Side-chain requirements of a minibinder against a DUF3788 family protein

The target, a DUF3788 family protein from a Gemmatimonadales bacterium, has the sequence: MGRSNAYWAGNRYADGSLTPLPEAPLEDLPAAPAARFRLLRSGLLAIDEVVEVVRFMGATWRWAWEYGVGNRKLCWLHVVGNELSATFTVSELEEDRLRKGARVPAGLLRALEEGQKTGPVKWCWLELGDRRAVDSFIRLARRKAEWLAERPVTHRKTRARAEPSAAEDDAIEAE

The starting design is a helical minibinder of 65 residues: SRAARLALRLGGPAGRIQRMINRRKRPRLRYLKYLLKYKADYMTDDEKIETSHMVMEIEDYLADQ

The predicted pose of the binder on its target:
């Protein structure tokens, strides 16, 4: 079960025409979640070759801080009210690796169990409500980056789909 | 959105416009689901993630109507 529309309505950065500054949550949040955002951002930006993009994810999810290596995504951070959450994806292989890892945090196990599979991708959400959750999530992101680095991008039969510039159409459909 | 839901409930020209918007989204939703189900082996990791996100966004939009 994914996050509800009511949950996303609380996204502090809702206006698709107004791009938040990358540092905006440091100024906009109370001290404790601002400190957690600082730690998250710093830890994610320390990952080799990672690029941060503040991106509008459509009318439902709204603005997120996206982290990726090349064209491959690691995660997205969301600011909902005064709280932080992360979105990440797993393949079946990545989920299997996470589940077999030592000392898997209970919050991560719940996120994997409650994730939403759409095609070959499972979307998972994790609340980042304390330092332990933040540290665990940074470790997850580093692990995923390592796994992606093990598998060079392979473009077997990768004629880009002729069809969608779909993302542009969906952005227009925010209303 | 709240405005879109209100337009559908009120009917009239605003309701007709919103219904036309929704009709366009459903064929797109079916096409994207088809890609994920039958063509995933020809898609890069990024294409699968982006397509999956679009499916979820459209489903969320339509469920909110």
């Amino acid at each position: 079960m994914g996050r509800s529309n009511a949950y996303w309505a609380g996204n502090r950065y809702a206006d698709g025409s107004l791009t938040p500054l990358p540092e905006a949550p440091l100024e906009d949040l109370p001290a404790a979640p601002a400190a957690r955002f600082r730690l998250l951002r710093s830890g994610l930006l320390a990952i080799d070759e990672v690029v941060e993009v503040v991106r509008f994810m459509g009318a439902t999810w709204r603005w997120a801080w996206e982290y990726g290596v090349g064209n491959r995504k690691l995660c997205w951070l969301h600011v909902v009210g005064n709280e932080l959450s992360a979105t990440f994806t797993v393949s079946e292989l990545e989920e299997d690796r996470l589940r077999k890892g030592a000392r898997v945090p209970a919050g991560l196990l719940r996120a994997l169990e409650e994730g939403q599979k759409t095609g070959p991708v499972k979307w998972c959400w994790l609340e980042l409500g304390d330092r332990r959750a933040v540290d665990s999530f940074i470790r997850l992101a580093r692990r995923k980056a390592e796994w992606l680095a093990e598998r060079p991008v392979t473009h077997r039969k990768t004629r880009a789909r002729a069809e969608p510039s779909a993302a542009e159409d969906d952005a227009i459909e925010a209303e | 959105s709240r405005a879109a839901r209100l337009a559908l409930r009120l009917g009239g020209p605003a309701g007709r416009i919103q219904r036309m918007i929704n009709r366009r989204k459903r064929p797109r939703l079916r096409y994207l689901k088809y890609l994920l189900k039958y063509k995933a082996d020809y898609m890069t990791d990024d294409e699968k993630i982006e397509t999956s996100h679009m499916v979820m966004e459209i489903e969320d939009y339509l469920a909110d109507q």

The site centres on target strands bearing Trp76, Thr118, Val121 and Trp123. From the binder's third helix, Ile49, Ser52, Val55 and Met56 cover this largely nonpolar patch, His53 meets the neighbouring target loop at Met57 and Trp61, and Asp45 forms salt bridges with target Arg72 and Arg151. The second helix adds Leu36 and Tyr42. All structures here are predicted, and every change in binding is a computational model's assessment of them, not a measurement.

The first trial puts lysine in place of binder Glu47, in the third helix, and ranks far lower than the starting design. The glutamate has no steady target contact, yet with lysine the binder cannot be placed reliably. Charge reversal near a basic target loop may be responsible, but the contacts do not establish this.

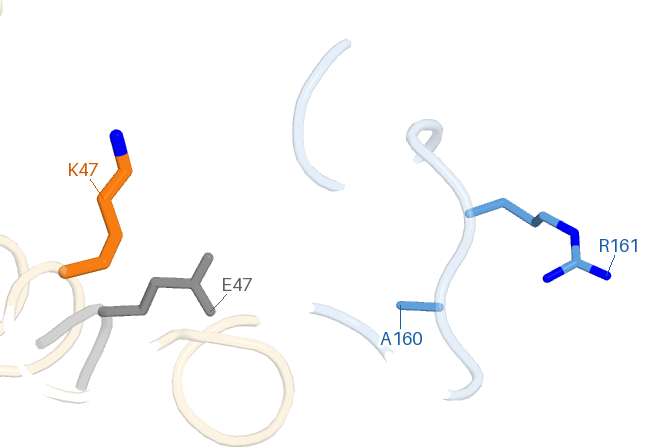
Lysine in place of binder Glu47 near target Ala160 and Arg161, with the old side chain gray, the new one orange and target residues blue. These views use one predicted model apiece and draw its polar contacts as dashes; the description keeps to bonds found in a majority of the models.

With glutamine in place of Arg28, isoleucine in place of Leu36 and glutamate in place of Asp46, predicted binding is reduced. In the starting binder, Leu36 rests on target Thr118 and Pro120, Asp46 touches target Asn71, and Arg28 has no regular partner. Altered branching or a longer acid could disturb this fit, but the variant's position is uncertain and no single mutation can be blamed.

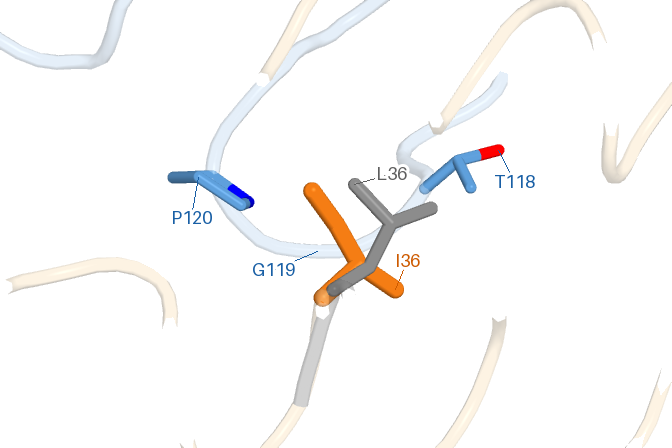
Isoleucine in place of binder Leu36, beside target Thr118, Gly119 and Pro120.

Lysine in place of Leu36, alanine in place of Met56 and valine in place of Glu57 together rank lower. The binder sits differently: position 36 leaves the target, and the short alanine loses methionine's packing against target Gln116, Thr118 and Trp123. Valine reaches the nonpolar patch, whereas glutamate hydrogen bonded to the backbone of target Ala59. The new packing apparently does not repay the losses.

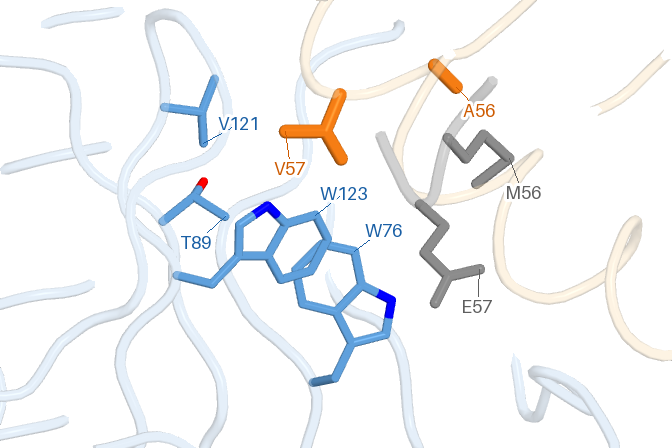
Valine in place of binder Glu57 and alanine in place of Met56 near target Trp76, Thr89, Val121 and Trp123, with the old binder overlaid on the new pose.

The next trial combines arginine in place of Leu32, leucine in place of Tyr42 and tyrosine in place of Ser52, and computed binding goes down sharply. No dependable arrangement emerges. Originally, binder Leu32 has no lasting contact, Tyr42 lies against target Lys157, and Ser52 hydrogen bonds to target Trp123. A ring may be too large for the serine's space, although that mutation is not tested alone.

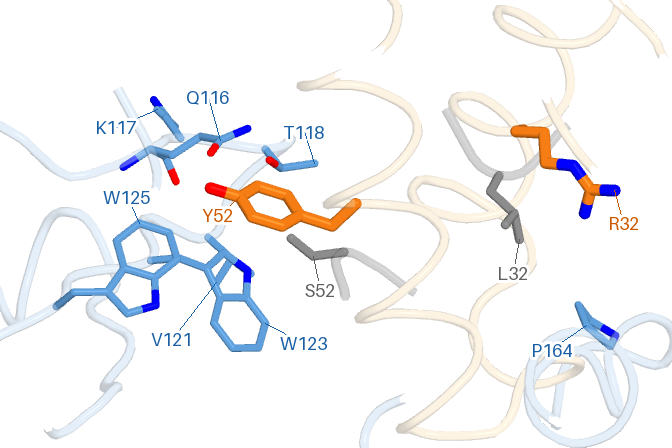
Tyrosine in place of binder Ser52 and arginine in place of Leu32, overlaid on the earlier pose near target Thr118, Val121, Trp123 and Pro164.

Tryptophan in place of binder Glu47 ranks far lower and leaves the binding mode unresolved. Since a neutral residue shares lysine's outcome, loss of the acid may matter more than the addition of positive charge.

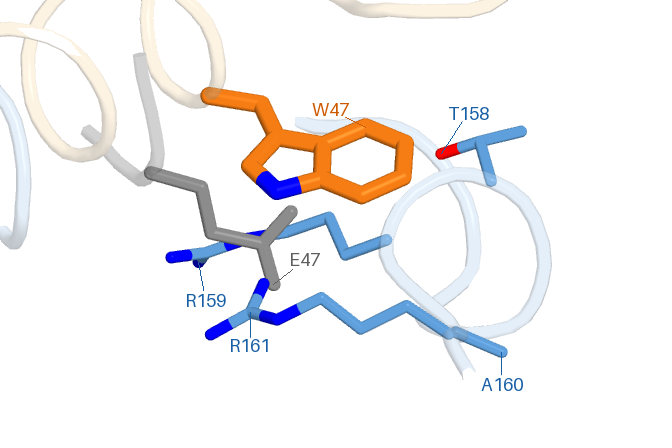
Tryptophan in place of binder Glu47, near target Thr158, Arg159, Ala160 and Arg161.

Tyrosine in place of binder Ile49 is predicted to destabilize the complex greatly. Isoleucine nestles among target Trp76, Val121 and Trp123, while the tyrosine variant finds no convincing fit. This patch probably suits a compact aliphatic group better than a long ring with a polar tip.

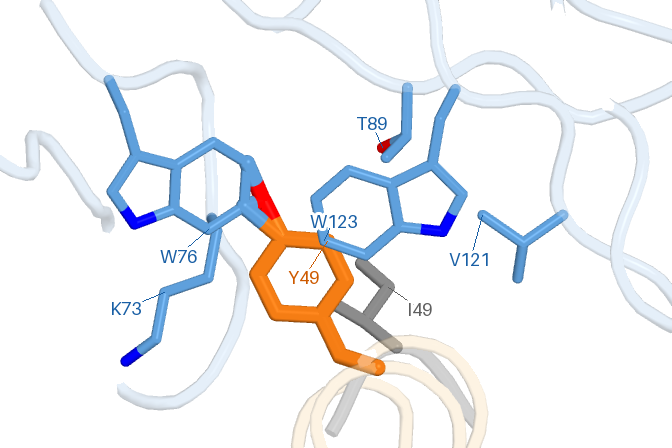
Tyrosine in place of binder Ile49, among target Lys73, Trp76, Thr89, Val121 and Trp123.

With glutamate in place of binder Tyr42, predicted binding is improved. The binder shifts, exchanging tyrosine's packing against target Lys157 for a glancing approach to Arg156 and Lys157. Attraction to this basic loop is a plausible explanation, since it needs no close packing. This design becomes the running best, and Glu42 is carried forward.

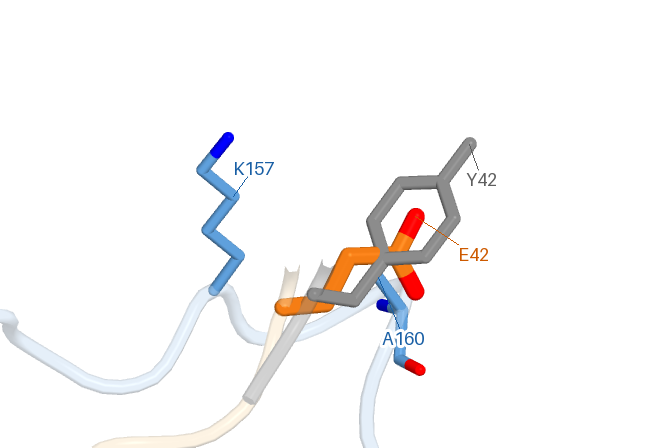
Glutamate in place of binder Tyr42, near target Lys157 and Ala160.

Isoleucine in place of Leu36, aspartate in place of Glu42 and lysine in place of Glu50 rank far lower than the running best. The complex becomes poorly defined. The mutations reshape the side chain on target Thr118 and Pro120, shorten the acid near the basic loop, and reverse a third-helix charge that has no steady partner. Their effects cannot be separated.

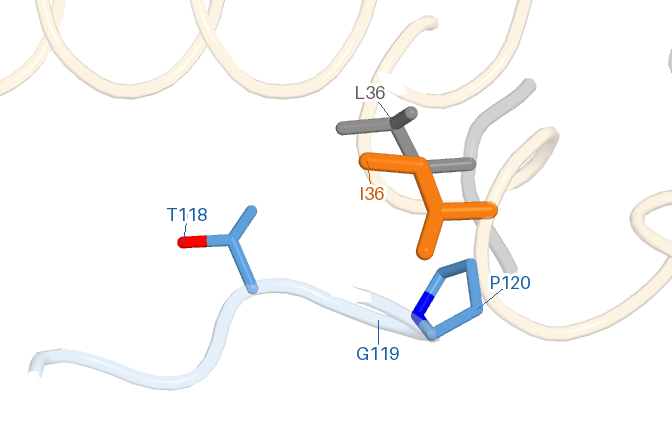
Isoleucine in place of binder Leu36, with target Thr118, Gly119 and Pro120.

With leucine in place of Arg28, leucine in place of Glu59 and asparagine in place of Asp60, computed binding goes up. Neither leucine keeps a target contact, although in the running best Arg28 pairs with target Asp169 and Glu59 grazes target Gln116. Where Asp60 only brushes the target, Asn60 packs against target Thr60 and makes a backbone hydrogen bond with target Asn5.

Elsewhere, binder Ser52 exchanges packing for a hydrogen bond at target Thr118, Met56 gains target Trp125, and Lys48 loosens from target Pro120. The third helix may be better seated overall, though this trial cannot apportion the credit. All three mutations pass into the running best.

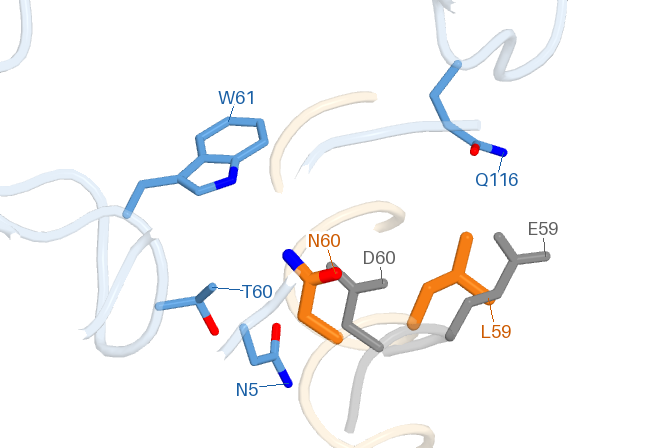
Asparagine in place of binder Asp60 and leucine in place of Glu59, near target Asn5, Thr60, Trp61 and Gln116.

Arginine in place of binder Leu8 leaves predicted binding essentially unchanged. Neither residue engages the target from this first-helix position, and the mutation is not kept.

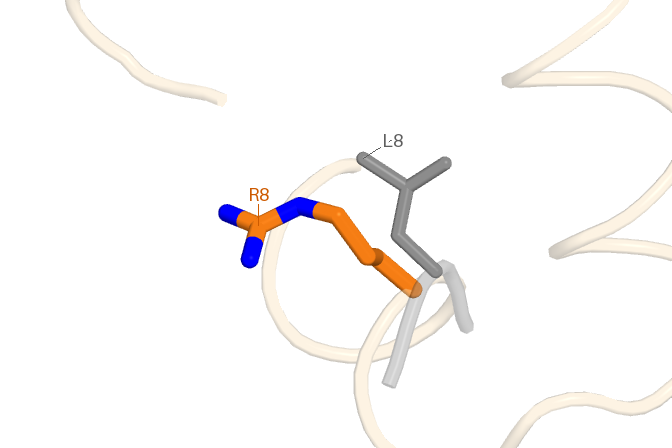
Arginine in place of binder Leu8, with the old binder overlaid on the new pose and no target residue near enough to draw.

Restoring aspartate in place of binder Asn60 ranks far lower. The arrangement that holds asparagine against target Asn5 and Thr60 is no longer predicted with confidence. As the side chains are similar in size, the neutral amide appears preferable to the charge. Earlier designs do accommodate Asp60, so the size of the penalty may depend on Leu28 and Leu59.

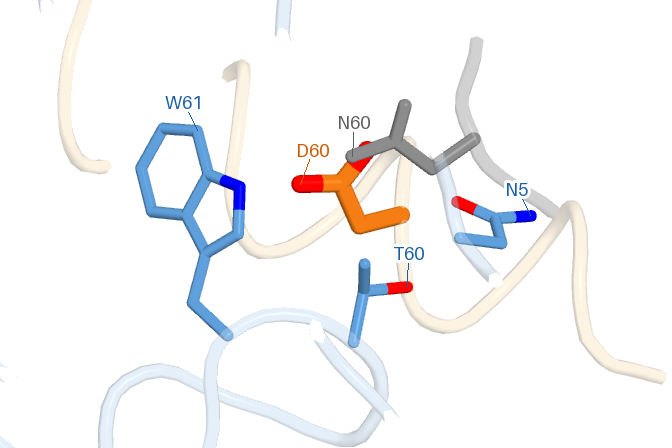
Aspartate in place of binder Asn60, overlaid on the earlier pose near target Asn5, Thr60 and Trp61.

Tyrosine in place of binder Glu47 greatly reduces predicted binding. In the running best, the glutamate lies against target Arg156 and forms a salt bridge with it. Tyrosine holds no target contact, and the binder shifts. Together with the lysine and tryptophan results, this suggests that the position needs its negative charge.

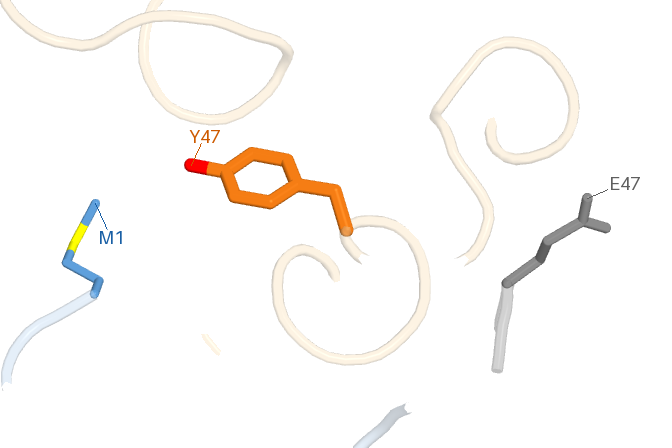
Tyrosine in place of binder Glu47, with target Met1 drawn and the old binder overlaid on the new pose.

Arginine in place of binder Pro27, in the second helix, ranks about the same. Neither residue has a steady partner, and new packing between binder Tyr31 and target Ile172 brings no evident benefit. The running best keeps proline.

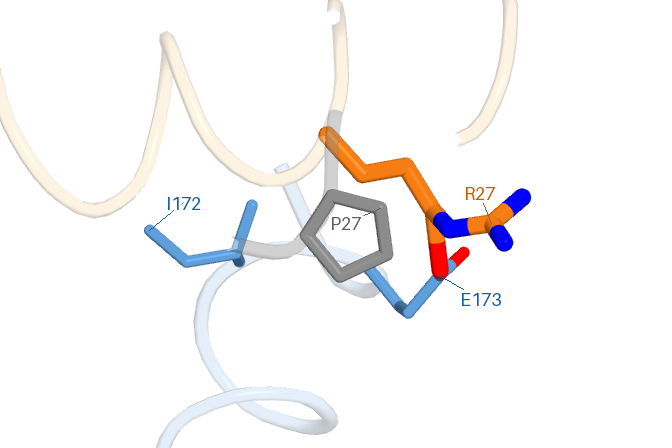
Arginine in place of binder Pro27, near target Ile172 and Glu173.

Methionine in place of Asp41, tryptophan in place of Lys48 and leucine in place of Val55 are predicted to destabilize the complex severely. Beforehand, binder Asp41 is free of the target, Lys48 skims target Pro120 and Val121, and Val55 sits on target Thr118. Added bulk could crowd this stretch, but the variant's placement is too uncertain to tell.

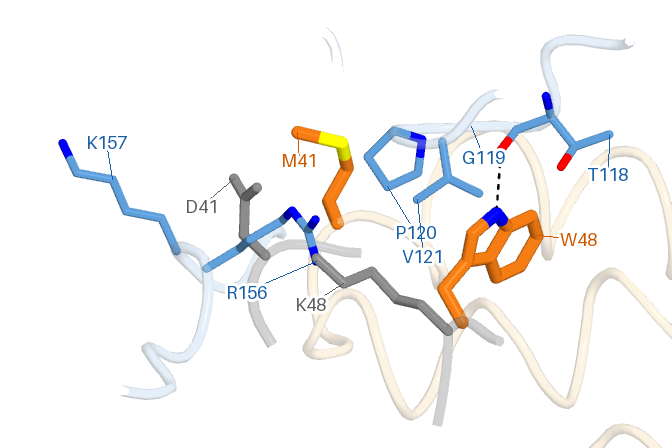
Tryptophan in place of binder Lys48 and methionine in place of Asp41, near target Pro120, Val121, Arg156 and Lys157.

A trial with threonine in place of Glu47, methionine in place of Ile49 and arginine in place of Ser52 ranks far lower. The binder docks differently. Position 47 loses its salt bridge, position 52 loses its hydrogen bonds to target Thr118 and Trp123, and position 49 moves from the nonpolar patch to target Phe56 and Gly58. Any of these losses could contribute.

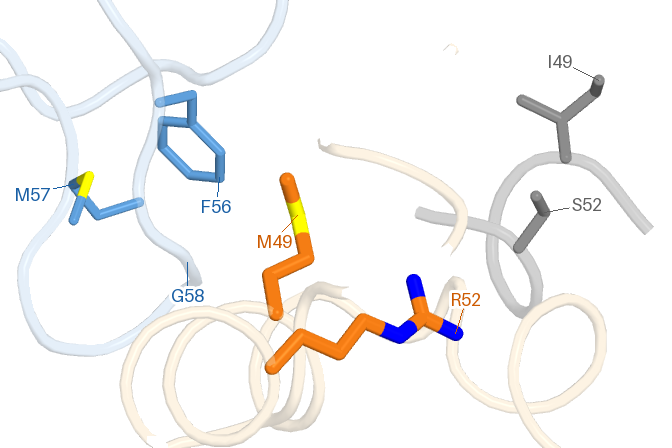
Methionine in place of binder Ile49 and arginine in place of Ser52 near target Phe56, Met57 and Gly58, with the old binder overlaid on the new pose.

With phenylalanine in place of binder His53, computed binding goes down steeply. Both rings lie against target Met57, Trp61 and Trp123, but phenylalanine cannot make histidine's hydrogen bond to the Met57 backbone. Binder Met56 and Asn60 also lose their packing on target Thr118 and Thr60, respectively, while binder Arg30 gains contacts with target Asp169 and Glu173. The histidine's hydrogen bond probably helps to align the helix.

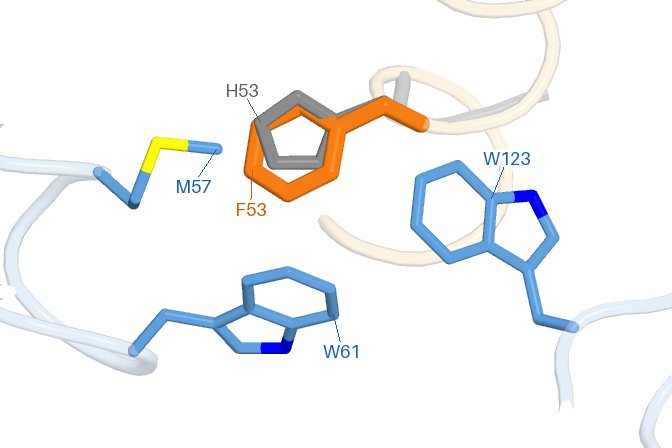
Phenylalanine in place of binder His53, against target Met57, Trp61 and Trp123.

The best design overall carries Leu28, Glu42, Leu59 and Asn60, ranks far higher than the starting design, and has a confidently predicted interface. Its sequence is: SRAARLALRLGGPAGRIQRMINRRKRPLLRYLKYLLKYKADEMTDDEKIETSHMVMEILNYLADQ

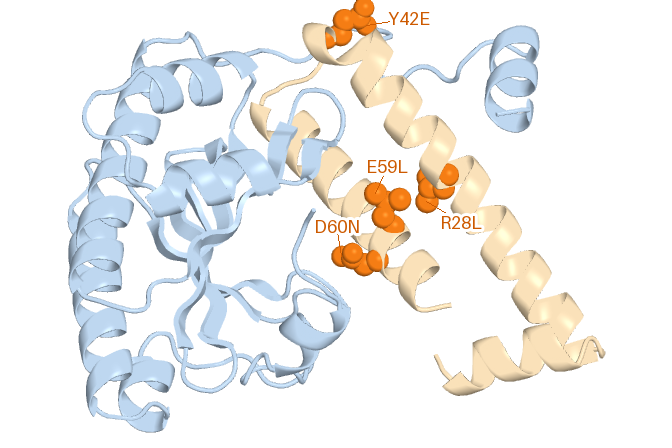
The final complex, with the target pale blue, the binder pale orange and side chains that differ from the start as orange spheres.

The predictions favor a helix that fits closely over the target's patch around Trp123. On the binder, this means compact, aliphatic Ile49, small, hydrogen-bonding Ser52, a ring that can also hydrogen bond at His53, and a long, flexible Met56 reaching the target's tryptophans. Nonpolar Leu36 and Val55 cover target Thr118, and neutral Asn60 meets target Asn5 and Thr60. Single mutations support the choices at positions 49, 53 and 60, whereas the others rest on contacts and combined mutations.

Around this core, the predictions favor binder acids facing the target's basic residues: Asp45 at Arg72, Asp46 at Lys73, Glu47 at Arg156, and Glu42 near Lys157. They disfavor removing the acid at 47, returning one to 60, placing tyrosine at 49, losing the polar ring at 53 and, less certainly, adding bulk at 52. Positions 8 and 27, which make no steady target contact, accept arginine with little change in predicted binding.